Engineer: A lone lysine interrupts the greasy helical face of this site, on a bacterial UPF0280 family protein. How does our 64-residue minibinder sit there?

The target: MIEAGQVVGVGPMAAVAGALAEGVGSKLLALSEEVIVENGGDVFLKVSRPRKVAIYAGNSPLSMKVGIEVPAEVSIGVCTSSATVGPSVSFGQADAVCVVAKSAALADAAATALGNLVKAPEDIPRAISTAKGMSGVEGVVIIIGDKLGAWGKYPLVEV

The starting binder: MYFNLRIYIKLEGVKEVKVNSKNSKVTRDGDTFTIELKGISENYEFQFIKTEDTLEQKIYPKKQ

Structure prediction before any mutation:
């Protein structure tokens, strides 16, 4: 059986940070209409007005210069993986792979899997094509050096 | 498992949020509370104290 774990190509450990953010956030939404939970580079949020989520990409000149605008009134996961930032397990070279999905656990796992595909800017189109085939993934932004590729339902914005 | 959580939560009619963790920090700006937690796979209890009465509500996030 092909399941979500095989689709993203990583084990459950890759999704732990996103799942924790989502789990905490979902419980807190019983008490509030506006909740943002950040666990490192993994964000779960539901907000009452559109919010910009900036993308941290380490030493890239694009780091914290671009982000994704998430809509109001929808629970959304925005999770970022980096080969060059932090102690995460990665086999790629991307400074950031940021994935948007309704599930923060899915976004986290997808970001890791897609990050493993990007070893040079020339890999960006293939990584985006892969992201389009991942059920539940609604957007991706890939940053490597001064190069950026993006696809998805939500606007890429300046921060 | 080690994690760093930062929580922003809008709570109307709440004067204080308490967390049962030594490694927590709670700050407030208007109706928005910022809760910072550091930990290793623990159950956390959040107490929400209303402006006009005392109400204890507990939230237990599941360990992942």
């Amino acid at each position: 059986m092909i399941e979500a774990g095989q689709v993203v190509g990583v084990g459950p450990m890759a999704a732990v940070a996103g799942a924790l953010a989502e789990g905490v956030g979902s419980k807190l939404l019983a008490l509030s209409e506006e909740v943002i939970v950040e666990n490192g580079g993994d964000v779960f949020l539901k907000v009452s007005r559109p919010r910009k989520v900036a993308i941290y990409a380490g030493n890239s000149p694009l780091s914290m210069k671009v982000g994704i605008e998430v809509p109001a009134e929808v629970s959304i996961g925005v999770c970022t993986s980096s080969a060059t930032v932090g102690p995460s397990v990665s086999f790629g070279q991307a400074d950031a792979v940021c994935v948007v999905a309704k599930s923060a656990a899915l976004a986290d796992a997808a970001a890791t899997a897609l990050g493993n595909l990007v070893k040079a800017p020339e890999d960006i189109p293939r990584a985006i094509s892969t992201a389009k085939g991942m059920s539940g993934v609604e957007g991706v932004v890939i940053i490597i050096g001064d190069k950026l590729g993006a696809w998805g339902k939500y606007p890429l914005v300046e921060v | 498992m080690y994690f760093n959580l930062r929580i922003y939560i809008k709570l109307e009619g709440v004067k204080e949020v308490k967390v049962n963790s030594k490694n927590s920090k709670v700050t407030r700006d208007g109706d928005t509370f910022t809760i910072e937690l550091k930990g290793i796979s623990e159950n956390y209890e959040f107490q929400f104290i209303k402006t006009e009465d005392t109400l204890e509500q507990k939230i237990y996030p599941k360990k992942q």

Analyst: Its first strand pairs with the target strand running from Glu34 to Asn39, while its hydrophobic side chains meet the helical face around that lysine, Lys27. Every structure and binding change here is a computational prediction, not an observation.

Engineer: Take Arg6His/Ile9Met. The binder's Arg6 pairs backbones with target Glu38, and Ile9 rests against target Leu28, Ser32 and Val35.

Analyst: Predicted binding is essentially unchanged, so the starting sequence remains the working design. The pose shifts, but both replacements keep those contacts. Backbone pairing needs no particular side chain, and methionine presumably supplies similar hydrophobic bulk.

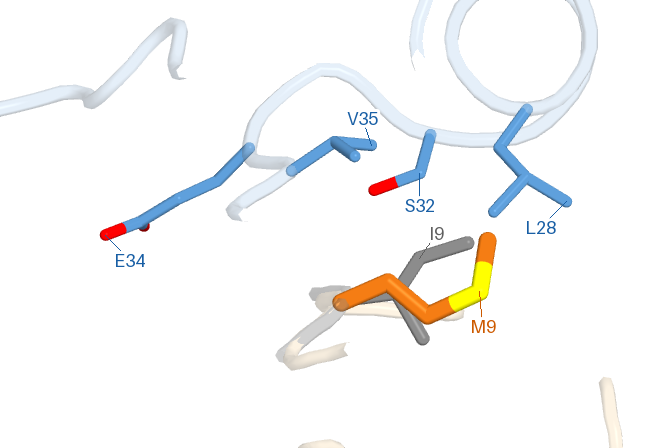
Ile9Met beside target Leu28, Ser32 and Val35, with the old side chain gray, the new one orange and target residues blue. Dashes in these pictures mark polar contacts in a single prediction; the text goes by what most predictions agree on, which may be fewer bonds.

Engineer: What about Tyr8Glu/Val17Ile? Tyr8 meets target Ile36 through both backbone hydrogen bonds and its side chain; Val17 has no steady contact.

Analyst: No real change in binding is predicted, and neither mutation is kept. In a shifted pose, Glu8 retains the Ile36 contacts and adds a salt bridge to target Arg51, while Ile17 stays clear. The cost of taking those charges out of water may offset their attraction.

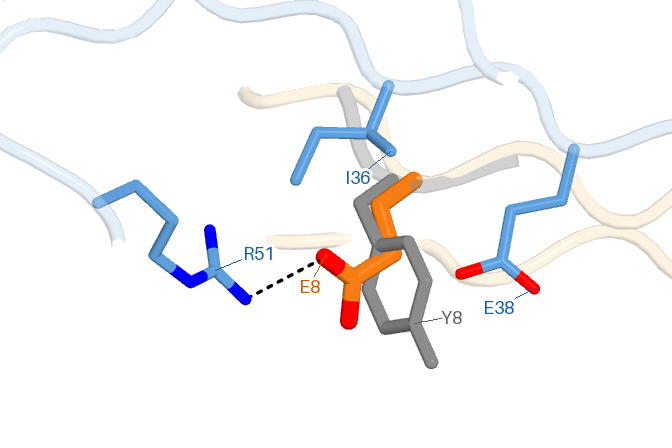
Tyr8Glu with target Ile36, Glu38 and Arg51.

Engineer: And Phe3Tyr/Lys62Met? Phe3 lies against target Leu20, with Lys62 off the interface.

Analyst: This variant is predicted to bind about as well, and is set aside. The pose moves, yet Tyr3 still covers Leu20 and Met62 finds no partner. The ring seems to serve with or without a hydroxyl.

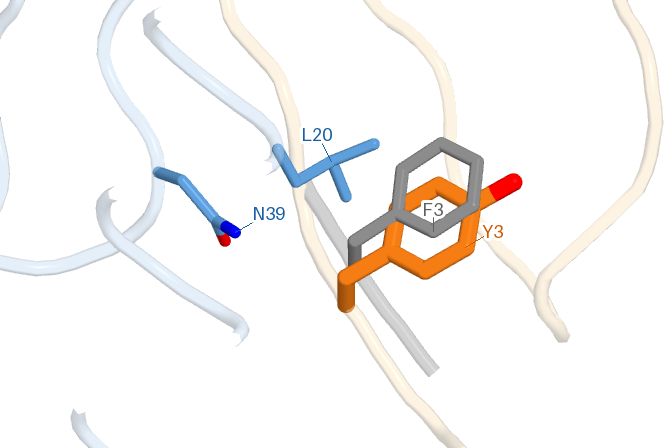
Phe3Tyr near target Leu20 and Asn39.

Engineer: In Ile59Val/Tyr60Lys, neither original residue steadily touches the target. What happens?

Analyst: Predicted binding stays level, so the working design stands. The binder shifts without either replacement engaging the target, which probably explains the indifference.

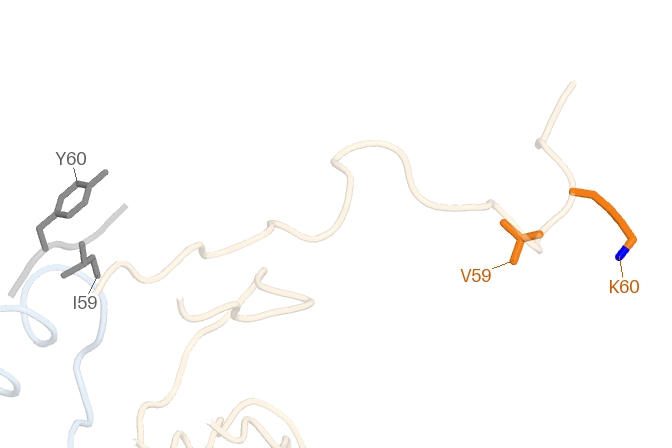
Ile59Val/Tyr60Lys, with the old binder laid onto the new pose and no target residue near enough to draw.

Engineer: Tyr44Phe/Phe46Leu changes the binder's fifth strand, where neither ring has a lasting target contact.

Analyst: The pair is predicted to improve binding, and it enters the working design. Phe44 now lies against target Val24, and Leu46 grazes Leu28. Shedding a hydroxyl and some bulk may let this strand settle against the hydrophobic helix, though the mutations' shares cannot be separated.

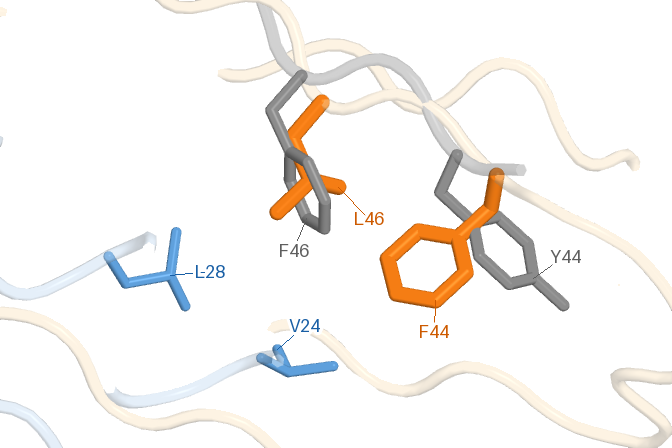
Tyr44Phe/Phe46Leu facing target Val24 and Leu28.

Engineer: How does Leu5Gln/Tyr8Gln fare? Leu5 contacts target Leu20 and Asn39, and Tyr8 pairs with and leans on Ile36.

Analyst: It is predicted to impair binding severely and is dropped. The binder cannot be placed reliably, so there are no new contacts to describe. Since position 8 tolerates glutamate, I suspect the polar amide at position 5, facing greasy Leu20.

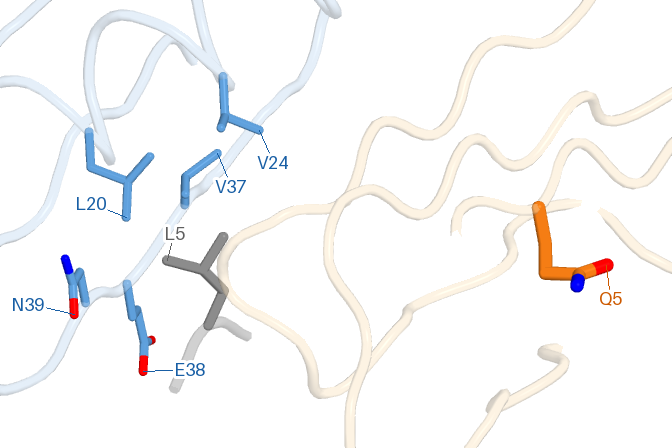
Leu5Gln laid onto the earlier pose, near target Leu20, Val24, Val37 and Asn39.

Engineer: Consider Arg6Glu/Ile9Leu. Arg6 lies along target Glu38 as well as pairing with it; Ile9 sits among Leu28, Ser32 and Val35.

Analyst: Predicted binding is sharply impaired, and we keep neither. Leu9 holds the same neighbors and binder Leu11 gains Ser32. Glu6 keeps the backbone pairing but brings its negative charge close to Glu38. Repulsion is the likely cause, although leucine's different shape could contribute.

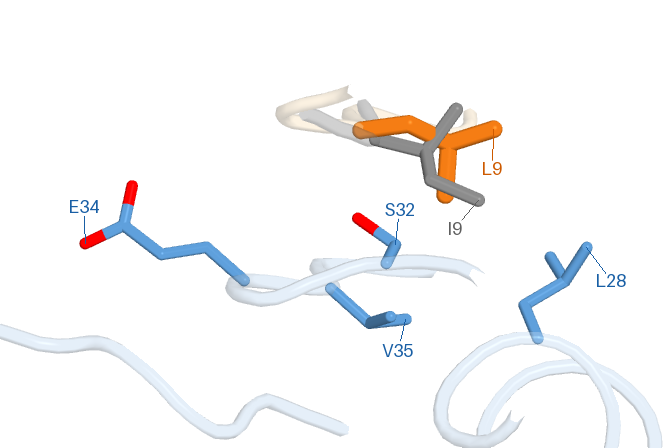
Ile9Leu among target Leu28, Ser32 and Val35.

Engineer: Then Tyr8Lys/Pro61Val? Tyr8 still has its backbone and ring contacts with target Ile36, and Pro61 has no steady partner.

Analyst: Together they are predicted to improve binding, and both are carried forward. The pose adjusts, Lys8 keeps only the backbone pairing, and Val61 reaches target Val24. Replacing proline may free that loop to cover more of the helix, but neither mutation appears alone.

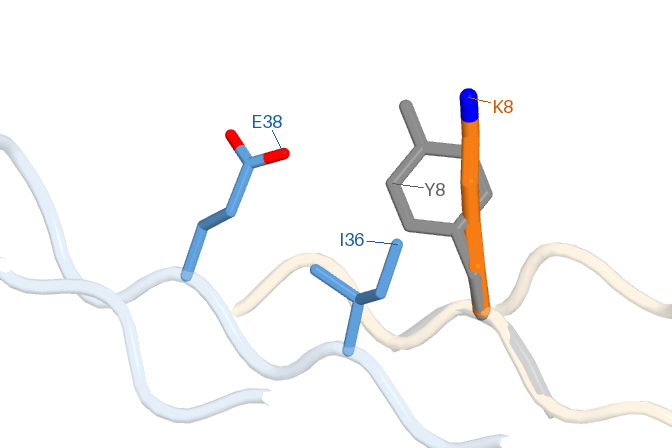
Tyr8Lys beside target Ile36 and Glu38.

Engineer: What does Arg6Trp/Leu11Trp do? Arg6 runs alongside target Glu38, and Leu11 touches Leu31.

Analyst: The prediction is a large impairment of binding, so it is discarded. Trp6 spans Ile36 and Glu38, while Trp11 contacts Leu31 and Ser32 and hydrogen-bonds to the Leu31 backbone. However, binder Ile9 loses Val35, Lys10 its bond to Ser32, and Phe48 its hold on Leu31. The big rings appear to displace better-fitting neighbors.

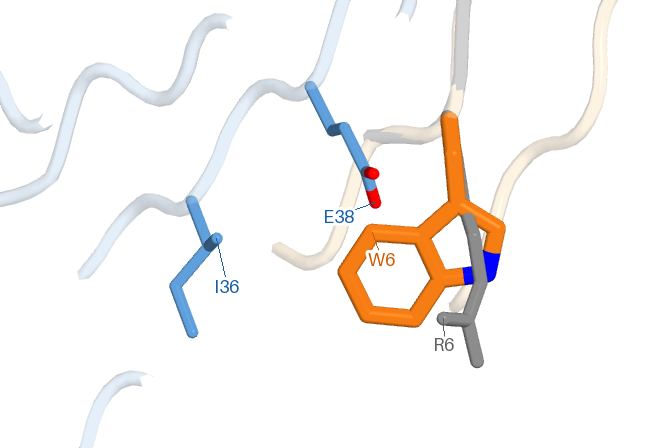
Arg6Trp over target Ile36 and Glu38.

Engineer: Next is Leu5Trp/Leu11Tyr, replacing the leucine against target Leu20 and Asn39 and the one against Leu31.

Analyst: This is predicted to impair binding and is not kept. Trp5 additionally reaches Ala21, Val24 and Val37, and Tyr11 stays on Leu31. But the pose shifts: binder Ile7 leaves Leu28, Ile59 leaves Lys27, and Lys8 nears the like-charged Arg51. A new backbone pairing between binder Asn4 and target Gly40 apparently cannot compensate.

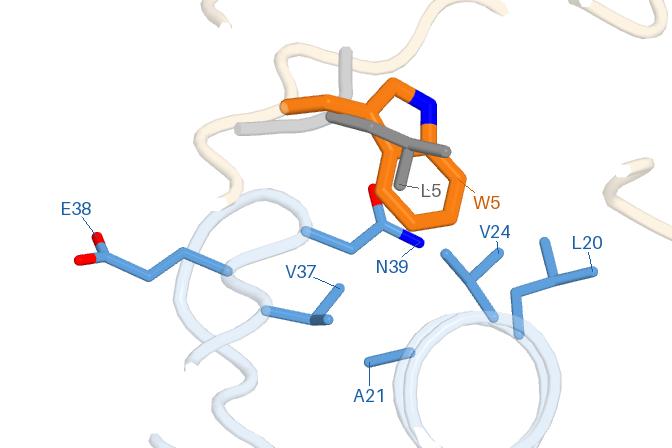
Leu5Trp among target Leu20, Ala21, Val24, Val37 and Asn39.

Engineer: Arg6His/Ile59Val recombines earlier mutations. Arg6 lies along target Glu38, and Ile59 by now contacts Lys27, Leu28 and Leu31.

Analyst: Here predicted binding is impaired, leaving the working design as it is. His6 keeps the backbone pairing without the side-chain contact, and Val59 keeps the same neighbors. Shortening position 59 may matter now that it meets the helix, though histidine could share the cost.

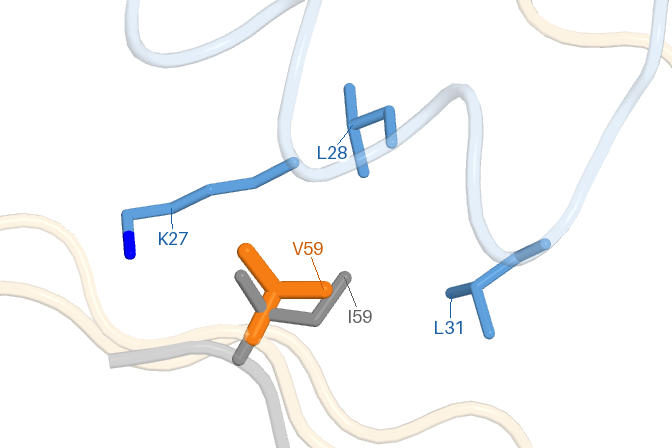
Ile59Val against target Lys27, Leu28 and Leu31.

Engineer: And Arg6Ser/Lys62Arg? Arg6 has those same Glu38 contacts, while Lys62 remains unengaged.

Analyst: Binding is predicted to hold steady, and the variant is not adopted. With some movement of the pose, Ser6 preserves just the backbone pairing and Arg62 stays free. That suggests the arginine side chain at position 6 is dispensable.

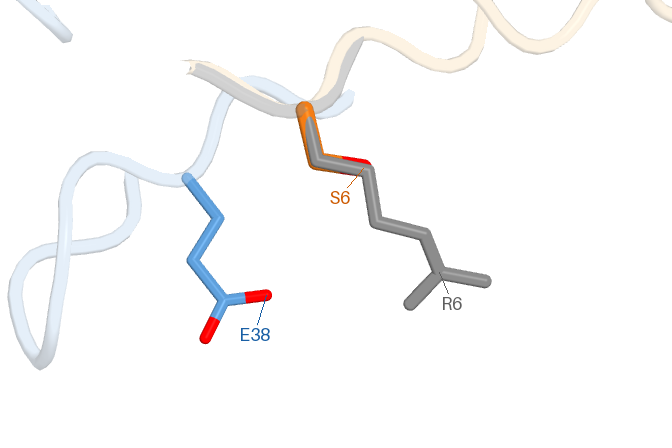
Arg6Ser opposite target Glu38.

Engineer: What of Leu5Ile/Ile9Asp? Leu5 meets target Leu20 and Asn39; Ile9 nestles against Leu28, Ser32 and Val35.

Analyst: A drastic impairment of binding is predicted, with no dependable placement of the binder, so both are left behind. Aspartate would bury a charge between hydrophobic side chains, which seems the greater problem, but the isoleucine is not cleared.

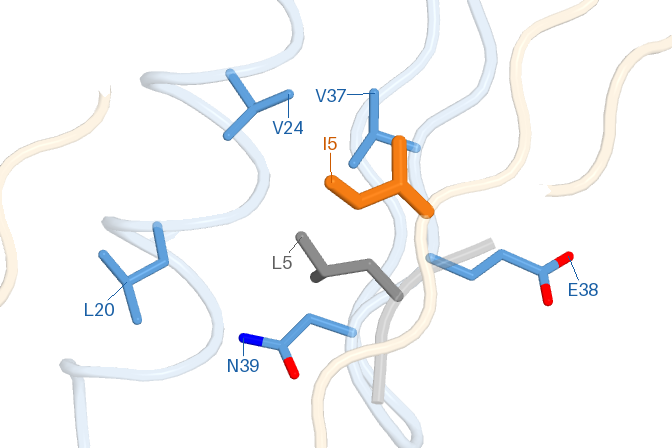
Leu5Ile near target Leu20, Val24, Val37 and Asn39.

Engineer: Now Lys10Gln/Leu11Ile. Lys10 pairs with and lies against target Glu34, and its backbone also bonds to Ser32. Leu11 touches Leu31.

Analyst: These are predicted to impair binding, and neither stays. The strand slips by two residues: Gln10 pairs with Ile36, Lys8 with Glu38, and Ile11 takes Ile9's place. Binder Phe3 loses Leu20 along the way. The original alignment appears to suit the side chains better.

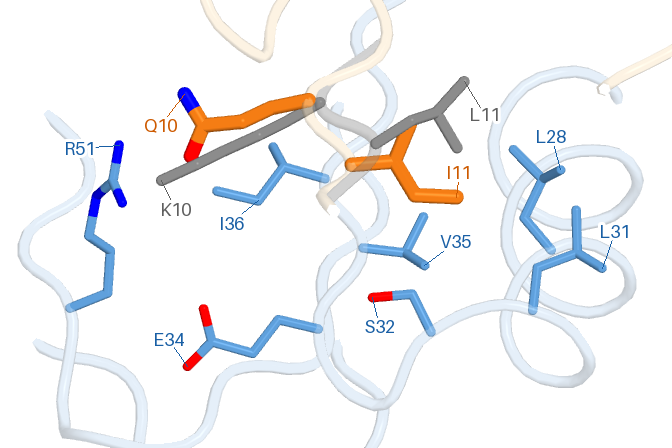
Lys10Gln/Leu11Ile near target Leu28, Leu31, Ser32, Glu34 and Ile36, with the old binder laid onto the new pose.

Engineer: How about Phe3Trp/Lys8Trp? Phe3 currently contacts target Leu20 and Asn39, and Lys8 only pairs backbones with Ile36.

Analyst: Predicted binding hardly moves, so the working design stays. Trp3 adds Ala17, Trp8 leans on Ile36, and binder Lys10 forms a salt bridge with Glu34, while Arg6 loses its side-chain contact with Glu38. Both positions seem to have room for bulk without rewarding it.

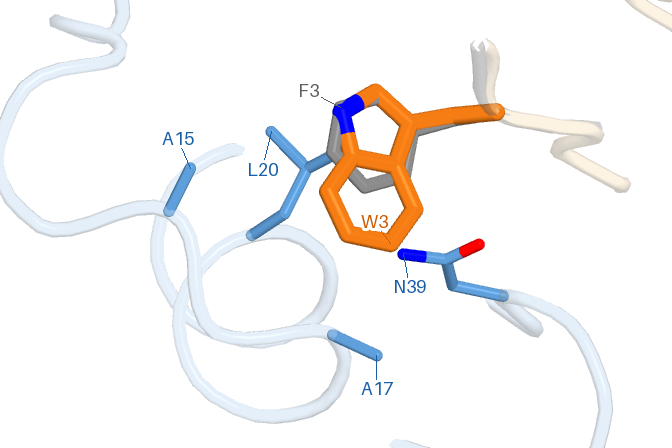
Phe3Trp near target Ala17, Leu20 and Asn39, with the old binder laid onto the new pose.

Engineer: Asn43Asp/Glu56Lys alters two binder residues without steady target contacts. What follows?

Analyst: The variant is predicted to improve binding and becomes the working design. Neither new residue engages the target, but the pose shifts. Binder Leu46 settles onto Leu28, Gln57 meets Lys27, and the Lys58 backbone hydrogen-bonds to Lys27, which Ile59 releases. The effect looks indirect, and the contacts do not reveal how the charge changes cause it.

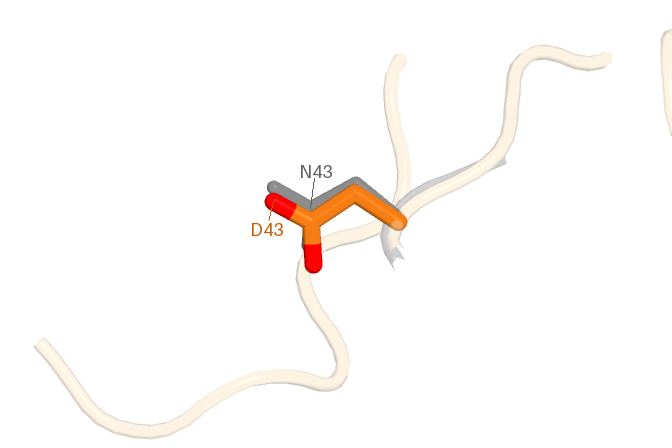
Asn43Asp, with no target residue near enough to draw.

Engineer: Take Asn4Ser/Lys58Pro. Asn4 only brushes target Glu38, Asn39 and Gly40, and Lys58 makes that backbone bond to Lys27.

Analyst: Binding is predicted to be impaired, so we pass over it. Ser4 brushes the same residues, but Pro58 loses the bond. Binder Phe3 also leaves Asn39, Ile7 leaves Val24, and Leu46 leaves Leu28. Proline may distort the sixth strand and loosen the surrounding fit.

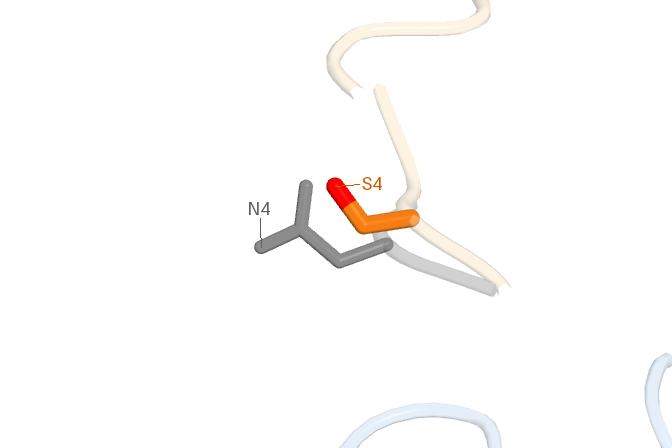
Asn4Ser, with no target residue close enough to show.

Engineer: And Phe3Val/Lys10His? Phe3 now spans target Val16, Leu20 and Asn39, while Lys10 holds Ser32 and Glu34.

Analyst: This is predicted to impair binding greatly and is rejected. Val3 scarcely reaches Leu20, and His10 keeps the Ser32 bond but loses Glu34. Binder Leu46, Gln57 and Lys63 lose helix contacts too. Probably both ends of the strand loosen together.

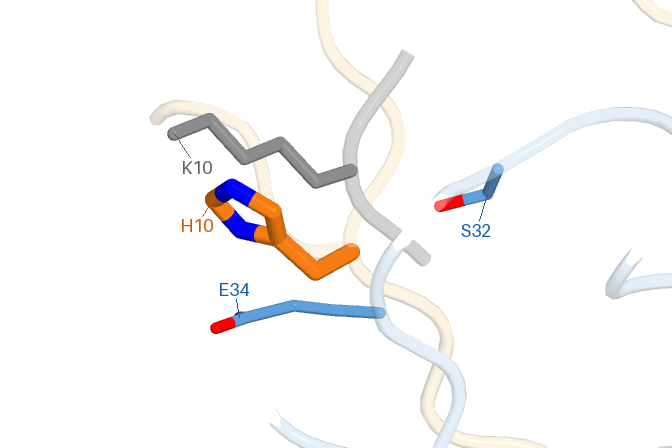
Lys10His beside target Ser32 and Glu34.

Engineer: What about Ile7Leu/Lys10Tyr? Ile7 sits among target Val24, Leu28 and Val37, and Lys10 again holds Ser32 and Glu34.

Analyst: Predicted binding is heavily impaired, and neither is retained. The binder adopts a different pose, with Leu7 at Asn39 and Tyr10 paired with Ile36. Isoleucine's strand-favoring shape and lysine's attraction to Glu34 may both help set the alignment.

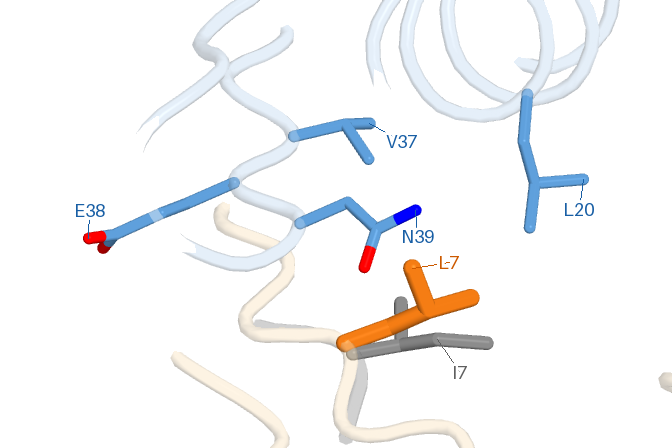
Ile7Leu near target Leu20, Val37, Glu38 and Asn39, with the old binder laid onto the new pose.

Engineer: Which design comes out best overall?

Analyst: The one carrying Tyr8Lys/Asn43Asp/Tyr44Phe/Phe46Leu/Glu56Lys/Pro61Val. It is predicted to bind far better than the start, with a confidently modelled interface.

Its sequence: MYFNLRIKIKLEGVKEVKVNSKNSKVTRDGDTFTIELKGISEDFELQFIKTEDTLKQKIYVKKQ

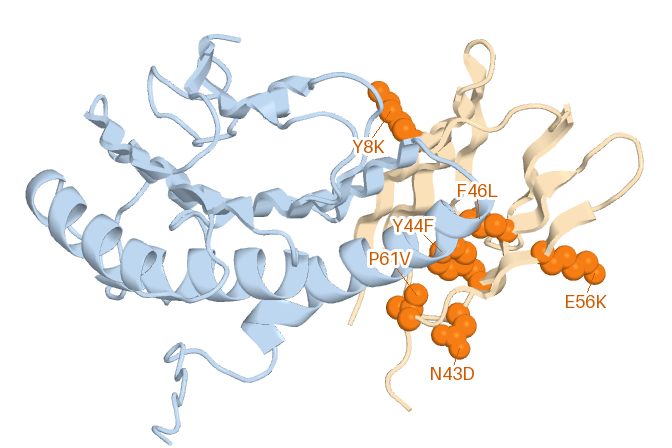
The whole final complex, with the target pale blue, the binder pale orange and side chains that differ from the start as orange spheres.

Engineer: So what does this target want from a binder?

Analyst: The predictions favor a strand whose positions 6, 8 and 10 pair with target Glu38, Ile36 and Glu34. Position 8 accepts varied side chains, position 6 does well with arginine or serine, and position 10 appears to prefer lysine. Toward the helical face, they favor an aromatic ring at 3 and medium-sized hydrophobic residues: Leu5, Ile7, Ile9 and Leu11.

They also favor wider coverage of that face, with binder Leu46 and Phe48 at Leu28, Gln57 and the Lys58 backbone at Lys27, and Val61 at Leu20. The mutations come in pairs, so individual blame is inferred, but the predictions argue against polar residues at 5 or 9, an acid opposite Glu38, large rings at 11, a small residue at 3, proline at 58, and anything that slides the strand out of alignment.